The target is a carboxypeptidase regulatory-like domain-containing protein from Methylomonas. The site lies mostly on its strands and neighboring loops, and the binder is a helical miniprotein of 66 residues.

Target sequence: MKLFHLAFMLPWIAYSFSAIADPAPLQPQIQGDVTFVSGGIGGDERDALQAVRADYNLSLLFSMQGTGEYFSDVAVRINDAKNQTVLDTVSDGPMLFAKLKPGRYRISAAHEGQEIRKTVTVDNKHRSPLSFTWPGD

Starting binder: EDELLKILFRMQMAQDSEERRRTYKEAKRRFKADPNGKEKFRKYLKEYPWVKFLMFEEEIEEILSD

Predicted complex (target, then binder):
Amino acid sequence: MKLFHLAFMLPWIAYSFSAIADPAPLQPQIQGDVTFVSGGIGGDERDALQAVRADYNLSLLFSMQGTGEYFSDVAVRINDAKNQTVLDTVSDGPMLFAKLKPGRYRISAAHEGQEIRKTVTVDNKHRSPLSFTWPGD
Amino acid sequence: EDELLKILFRMQMAQDSEERRRTYKEAKRRFKADPNGKEKFRKYLKEYPWVKFLMFEEEIEEILSD
């Protein structure tokens, strides 16, 4: 028990080095019945997202209107047809993939306080790509 | 401006997957009718990365096919 501080310090050092030396594979997350993944800041992350994209029936892109400059830290909320929230998260990068039960959904995406809402119907056969774009100044 | 590029911008702003699919069909028709459509489409794929995100691989191949 008296040597507890030694083990405590090693995890912190490993954290720092792991973040640099190990480009982590994408880690799916789960909220309730929804499996999702987000990212795509770097080219390696975008390649990893593309490799798993077929596992998801919803694909979202967050970017500037026209040129498509990527945005991250987009607040995403997805409500089902009963207006119940099935996903509420902040995207880790410009891309978010989700696996939803078939049905109709309302999607809200907010970037820098500007909210855009879209409606999507998903099924088990097709991927539903949508982009959310904000004007550039 | 470029009418072909305007169709792609319309696809970028689609409000749902049905509008995206409808806009793709129009884009395909217009690109294939243009004598320089394949060259222009390859250029736009490079300039606007979101085009590749919003299209399926099969849809891209269909525009580029003879």
């Amino acid at each position: 028990m008296k040597l507890f501080h030694l083990a405590f310090m090693l995890p912190w050092i490993a954290y720092s080095f792991s973040a640099i030396a190990d480009p982590a594979p994408l880690q799916p997350q789960i909220q309730g019945d929804v499996t999702f993944v987000s990212g795509g800041i770097g080219g390696d992350e975008r390649d990893a997202l593309q490799a798993v994209r077929a596992d998801y029936n919803l694909s979202l892109l967050f970017s500037m209107q026209g040129t498509g400059e990527y945005f991250s830290d987009v607040a995403v909320r997805i409500n089902d047809a009963k207006n119940q929230t099935v996903l509420d998260t902040v995207s880790d990068g410009p891309m978010l993939f989700a696996k939803l039960k078939p049905g109709r959904y309302r999607i809200s995406a907010a970037h820098e306080g500007q909210e855009i809402r879209k409606t999507v119907t998903v099924d088990n056969k097709h991927r539903s790509p949508l982009s959310f774009t904000w004007p550039g100044d | 401006e470029d009418e072909l590029l305007k169709i792609l911008f319309r696809m970028q702003m689609a409000q749902d997957s049905e509008e995206r699919r409808r806009t793709y069909k129009e884009a395909k028709r217009r690109f294939k009718a243009d004598p320089n459509g394949k060259e222009k489409f390859r250029k736009y794929l490079k300039e606007y990365p979101w085009v590749k995100f919003l299209m399926f691989e099969e849809e891209i191949e269909e525009i580029l096919s003879d």

All structures and binding effects here are predicted by computation, and none is measured. Each trial alters the current lead, the best binder so far.

What does F56Y do, where the binder's loop residue Phe56 rests against target Arg127 and Pro129? The predicted effect is positive, and this design becomes the current lead. Tyr56 keeps both neighbors and adds target His126. Binder Glu57 gains a salt bridge to target Arg127, and target Pro129 trades contact with binder Arg20 for Phe53. Fuller engagement of this target loop probably helps.

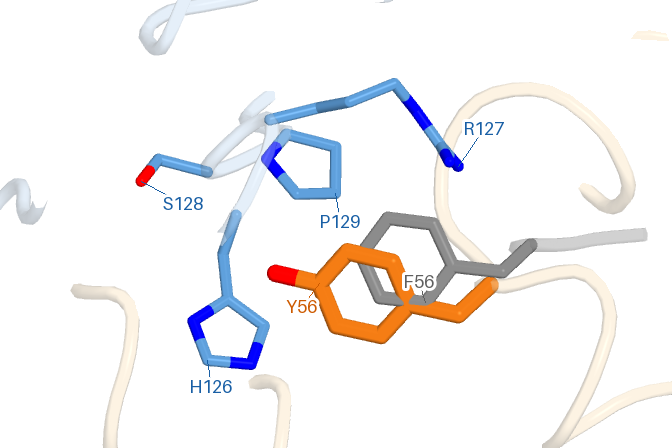
F56Y beside target His126, Arg127 and Pro129, with the old side chain gray, the new one orange and target residues blue. Throughout, dashed lines are the polar contacts of just the one model drawn; the text goes by what most predictions agree on, which may be fewer bonds.

How does M13E+S17D+E58D fare? Binder Met13 lies against target Gln65, binder Ser17 grazes the target strand around Val120, and Glu58 has no steady partner. The variant comes out far behind in the prediction. Glu13 hydrogen-bonds to target Thr133, while the aspartates touch little or nothing. Binder Gln12 loses its hydrogen bonds to target Gly66 and Ser131, but neither that rearrangement nor any single change is clearly responsible.

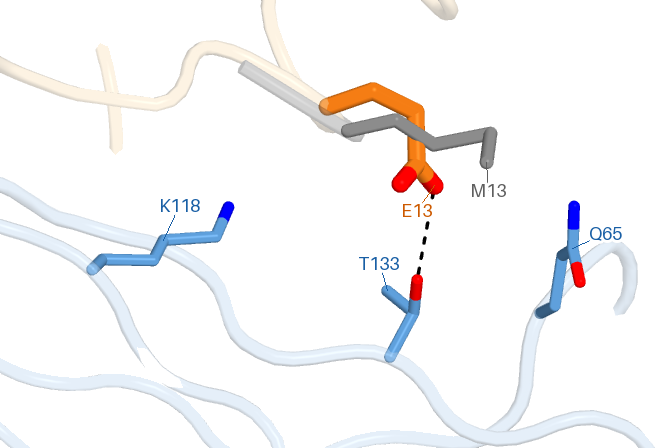
M13E with target Gln65, Lys118 and Thr133.

What about S17D+W50F+E58D, which repeats two of those changes and replaces Trp50, a hydrogen-bond partner of the target's Gly66 backbone? It is expected to be a weaker binder. Phe50 lacks the ring NH for that bond and only brushes target Leu61, and neither aspartate holds a contact. Binder Gln15 also loses a backbone hydrogen bond with target Thr119. The three contributions cannot be separated here.

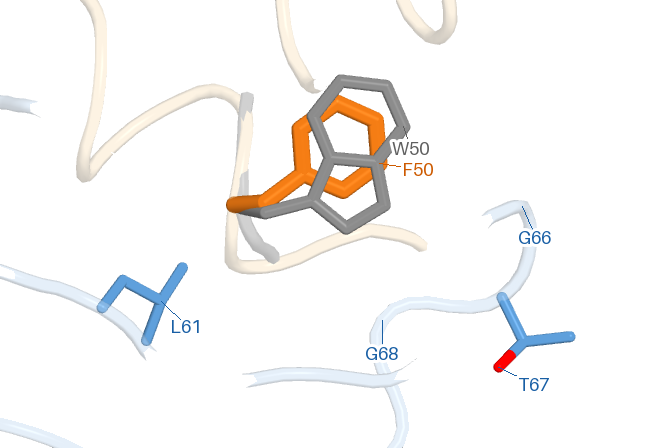
W50F with target Leu61, Gly66, Thr67 and Gly68.

Leu54, in the binder's fourth helix, sits against target Pro129, Leu130 and Ser131. What follows from L54N? The variant is predicted to bind far worse, and it cannot be placed reliably on the target. Asparagine is close to leucine in size but polar, which suggests that this patch needs nonpolar packing.

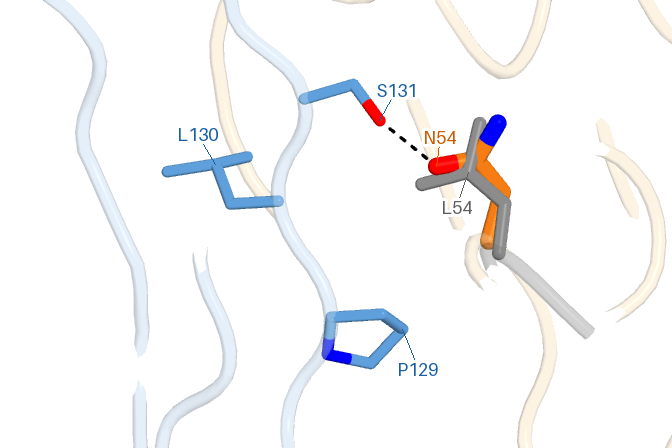
L54N with target Pro129, Leu130 and Ser131.

What happens with M13E+W50Y+L54V, at binder positions that meet target Gln65, Gly66 and the Pro129 patch, respectively? The predicted effect is strongly negative. No dependable binding arrangement emerges, so new contacts cannot be read. Valine is shorter than leucine and less suited to a helix, which may matter, though the other changes could share the blame.

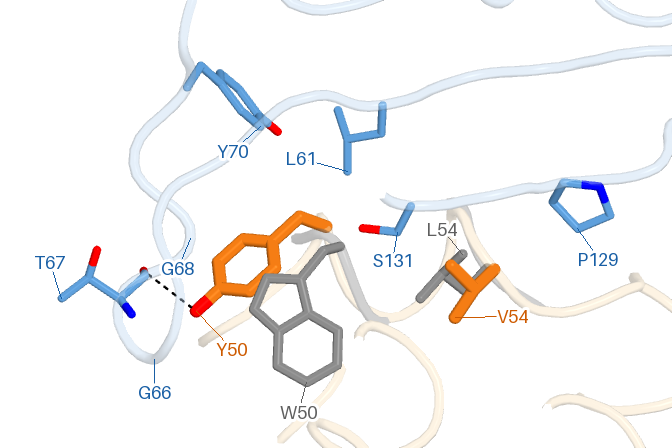
W50Y+L54V with target Leu61, Gly66, Tyr70, Pro129 and Ser131.

Where does F9Q+R20Y+W50L land? Binder Phe9 and Trp50 both contact target Gly66, and binder Arg20 skims target Pro129. The design is far inferior by the score. The binder shifts: Gln9 has no steady contact, Tyr20 leans on target Pro129, and Leu50 settles among target Leu61, Ser63, Gly68 and Tyr70. Binder Gln12 loses hydrogen bonds too, so the new packing apparently does not repay what the shift disturbs.

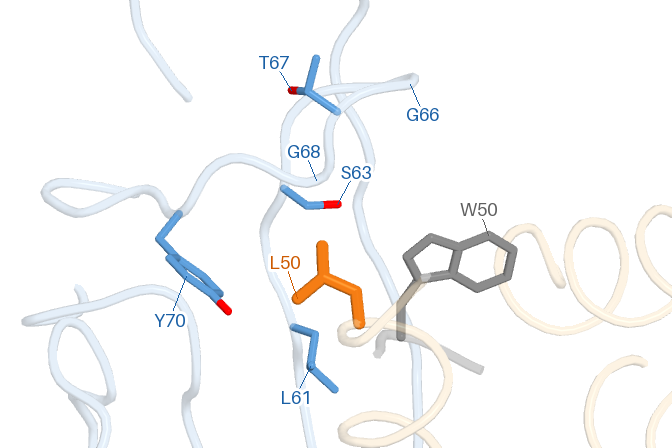
W50L with target Leu61, Ser63, Gly68 and Tyr70.

What does S17D do alone, replacing a serine in light contact with target Thr119, Val120, Thr121 and Leu130? The prediction is essentially unchanged, and the current lead keeps Ser17. Asp17 finds no lasting partner, so this change by itself seems insufficient to explain the earlier losses that include it.

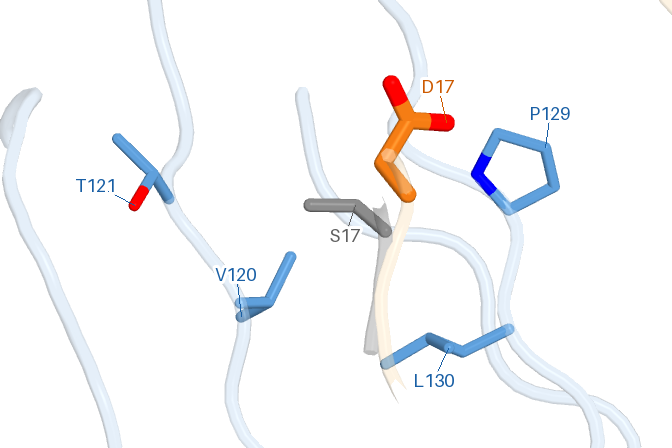
S17D with target Val120, Thr121, Pro129 and Leu130.

How about A14Q+W50Y+L54K? The backbone of binder Ala14 hydrogen-bonds to target Lys118, while the other two positions meet target Gly66 and the Pro129 patch. This is expected to be a much weaker binder, and its placement is uncertain. Putting a charge where leucine packs is a plausible cause, although the trial does not isolate it.

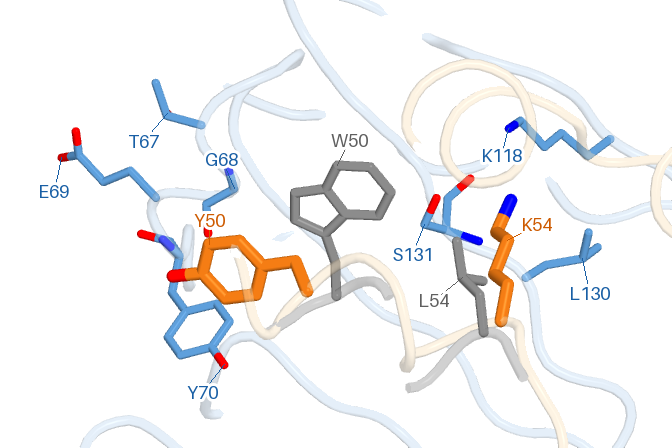
W50Y+L54K, laid onto the earlier design's pose, with target Gly68, Tyr70, Leu130 and Ser131.

Binder Phe53 nestles among target Arg53, Ser59, Leu60, Leu61, Met95, Phe97 and Pro129. What is the effect of F53E? The variant falls far behind in the prediction, with no trustworthy pose. Glutamate probably fails both by removing the ring from a largely nonpolar pocket and by bringing a charge that is costly to bury.

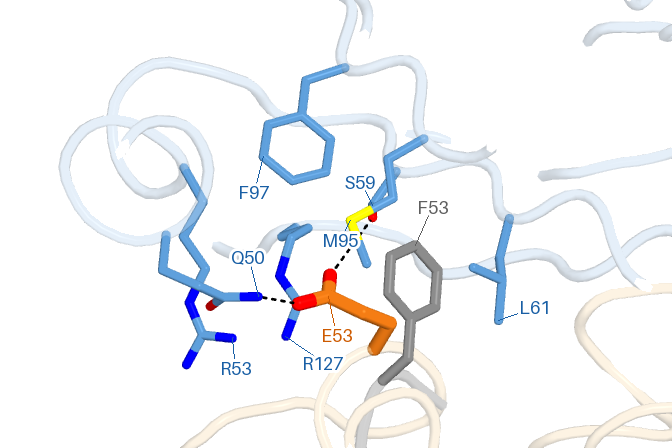
F53E with target Arg53, Ser59, Leu61, Met95 and Phe97.

What comes of M13E+S17D+Y24K? Binder Met13 touches target Gln65, Ser17 makes only glancing contacts, and Tyr24 makes no steady ones. The design is predicted to bind better, and all three changes join F56Y in the current lead. Asp17 now fits against target Val120 and Thr121, hydrogen-bonding to the latter's backbone and side chain. Binder Arg20 gains a bond to the target's Thr119 backbone, and binder Gln12 leaves target Gln65 and Gly66, forming new bonds to Lys118 and Ser131.

These bonds along the strands may explain the gain. Yet Glu13 only grazes target Lys118 and Lys24 has no steady partner, so the contacts do not say why Asp17 engages in this combination.

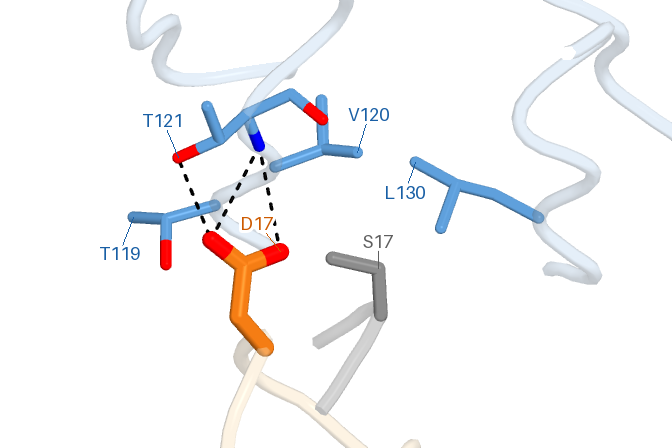
S17D with target Thr119, Val120, Thr121 and Leu130.

Binder Arg20 now bonds to target Thr119 and lies across Val120 and Leu130. How does R20Y compare? Its predicted effect is large and negative. Tyr20 rests on target Pro129 instead, binder Asp17 loses a bond to target Thr121, and binder Leu54 and Tyr56 lose some packing. A rigid ring seems unable to replace arginine's flexible stem and hydrogen-bonding tip.

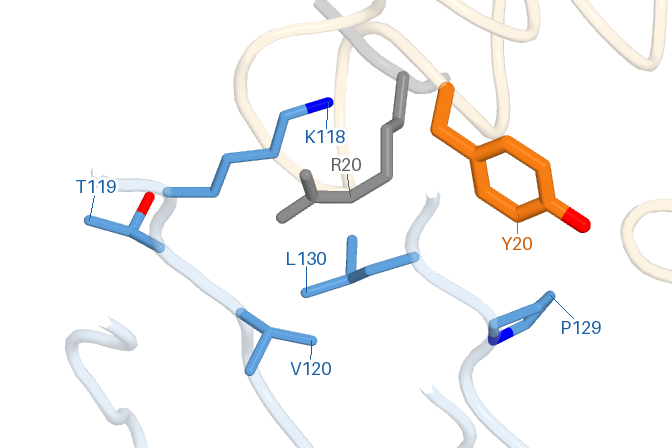
R20Y with target Thr119, Val120, Pro129 and Leu130.

What does W50F do alone, now that binder Trp50 merely brushes target Leu61? It comes out ahead in the prediction and enters the current lead. Phe50 touches Leu61 just as lightly, while binder Tyr56 gains a hydrogen bond to the target's Ser128 backbone. The smaller ring may let the nearby binder loop settle, at little cost because the bond to target Gly66 is already gone. A change from a losing combination can thus help in another setting.

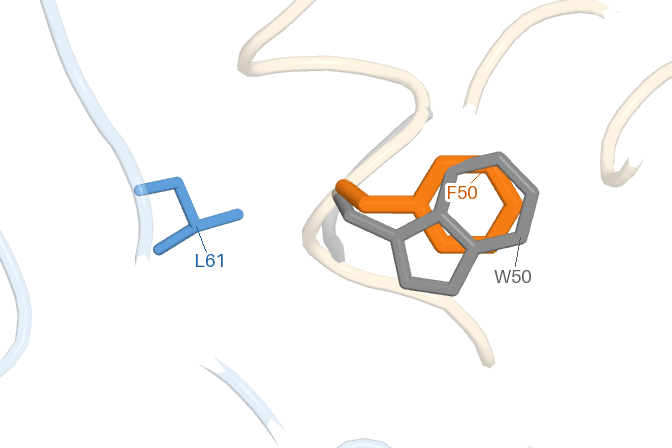
W50F with target Leu61.

What if F53Y adds a hydroxyl to the binder ring seated among target Leu61, Met95 and Phe97? The result is predicted to bind much worse. Tyr53 keeps most contacts but loses target Met95 and Pro129, and binder Tyr56 loses its bond to target Ser128. As with glutamate, the pocket appears to tolerate a polar group poorly.

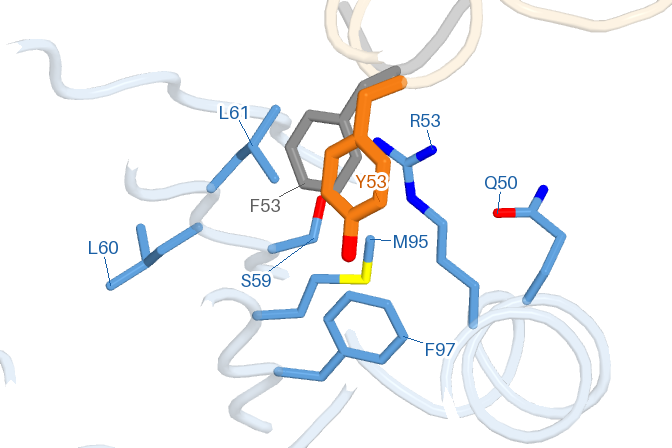
F53Y with target Arg53, Leu61, Met95 and Phe97.

How does D16N play out, at a binder loop residue that just reaches target Thr119? The two designs are about level by the score, and Asp16 stays. Asn16 makes the same faint contact, suggesting that the charge here matters little.

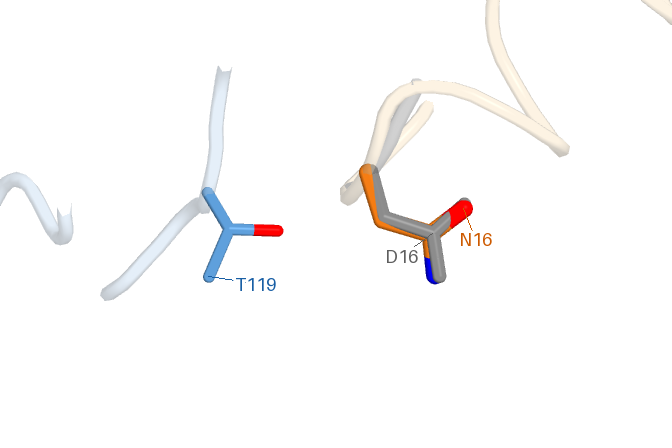
D16N with target Thr119.

What happens when D17S replaces the binder aspartate that contacts target Val120 and bonds to Thr121? The variant is expected to be a weaker binder. Ser17 keeps the bond to the Thr121 backbone but loses the side-chain bond and the packing. Aspartate's longer reach probably counts in this setting, although the two residues tie in the earlier one.

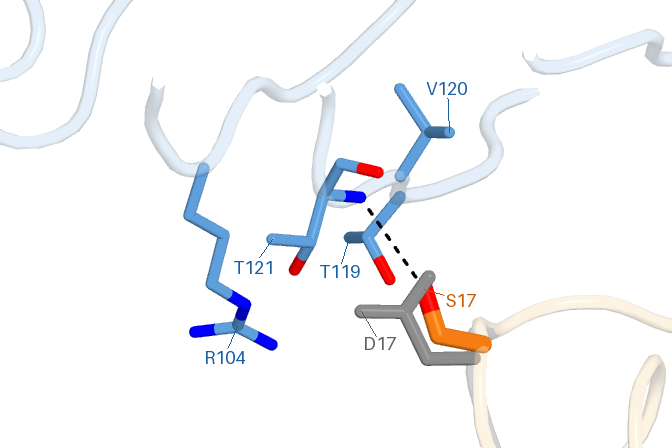
D17S with target Thr119, Val120 and Thr121.

Binder Tyr56 lies against target His126, Arg127 and Pro129 and bonds to Ser128. What does Y56G do? By the score it is far inferior. Gly56 holds no steady contact, and binder Asp17 and Arg20 lose part of their hold on the target strand. Losing the ring likely removes an anchor, and glycine may also loosen the loop.

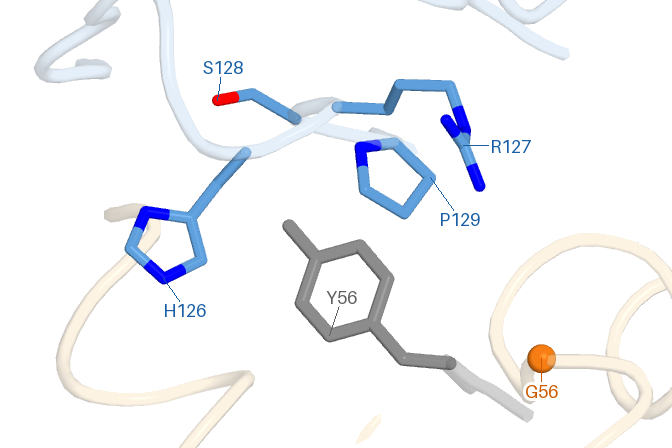
Y56G with target His126, Arg127, Ser128 and Pro129.

The best design overall carries M13E+S17D+Y24K+W50F+F56Y. It is predicted to bind far better than the start, with a confidently modelled interface.

Final binder: EDELLKILFRMQEAQDDEERRRTKKEAKRRFKADPNGKEKFRKYLKEYPFVKFLMYEEEIEEILSD

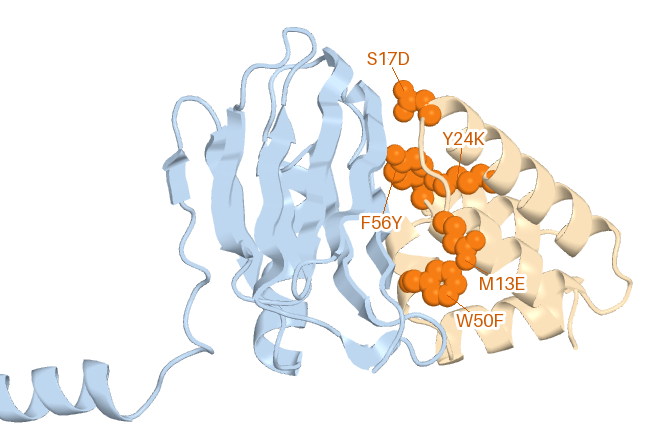
The whole final complex, with the target pale blue, the binder pale orange and side chains that differ from the start as orange spheres.

The predictions favor a nonpolar center on the binder: Phe53 in the target pocket of Leu61, Met95 and Phe97, and Leu54 on target Pro129 to Ser131. Beside it they favor tyrosine at binder position 56, covering the target's His126 to Pro129 stretch, while binder Glu57 pairs with target Arg127. The target strand from Lys118 to Thr121 suits hydrogen-bonding partners, namely binder Asp17 and Arg20, supported by the backbones of Gln12, Ala14 and Gln15. In the final setting, phenylalanine is preferred to tryptophan at binder position 50, and position 16 takes aspartate or asparagine.

On the binder, the predictions argue against a charge or even a hydroxyl at 53, a polar residue at 54, glycine at 56 and tyrosine at 20.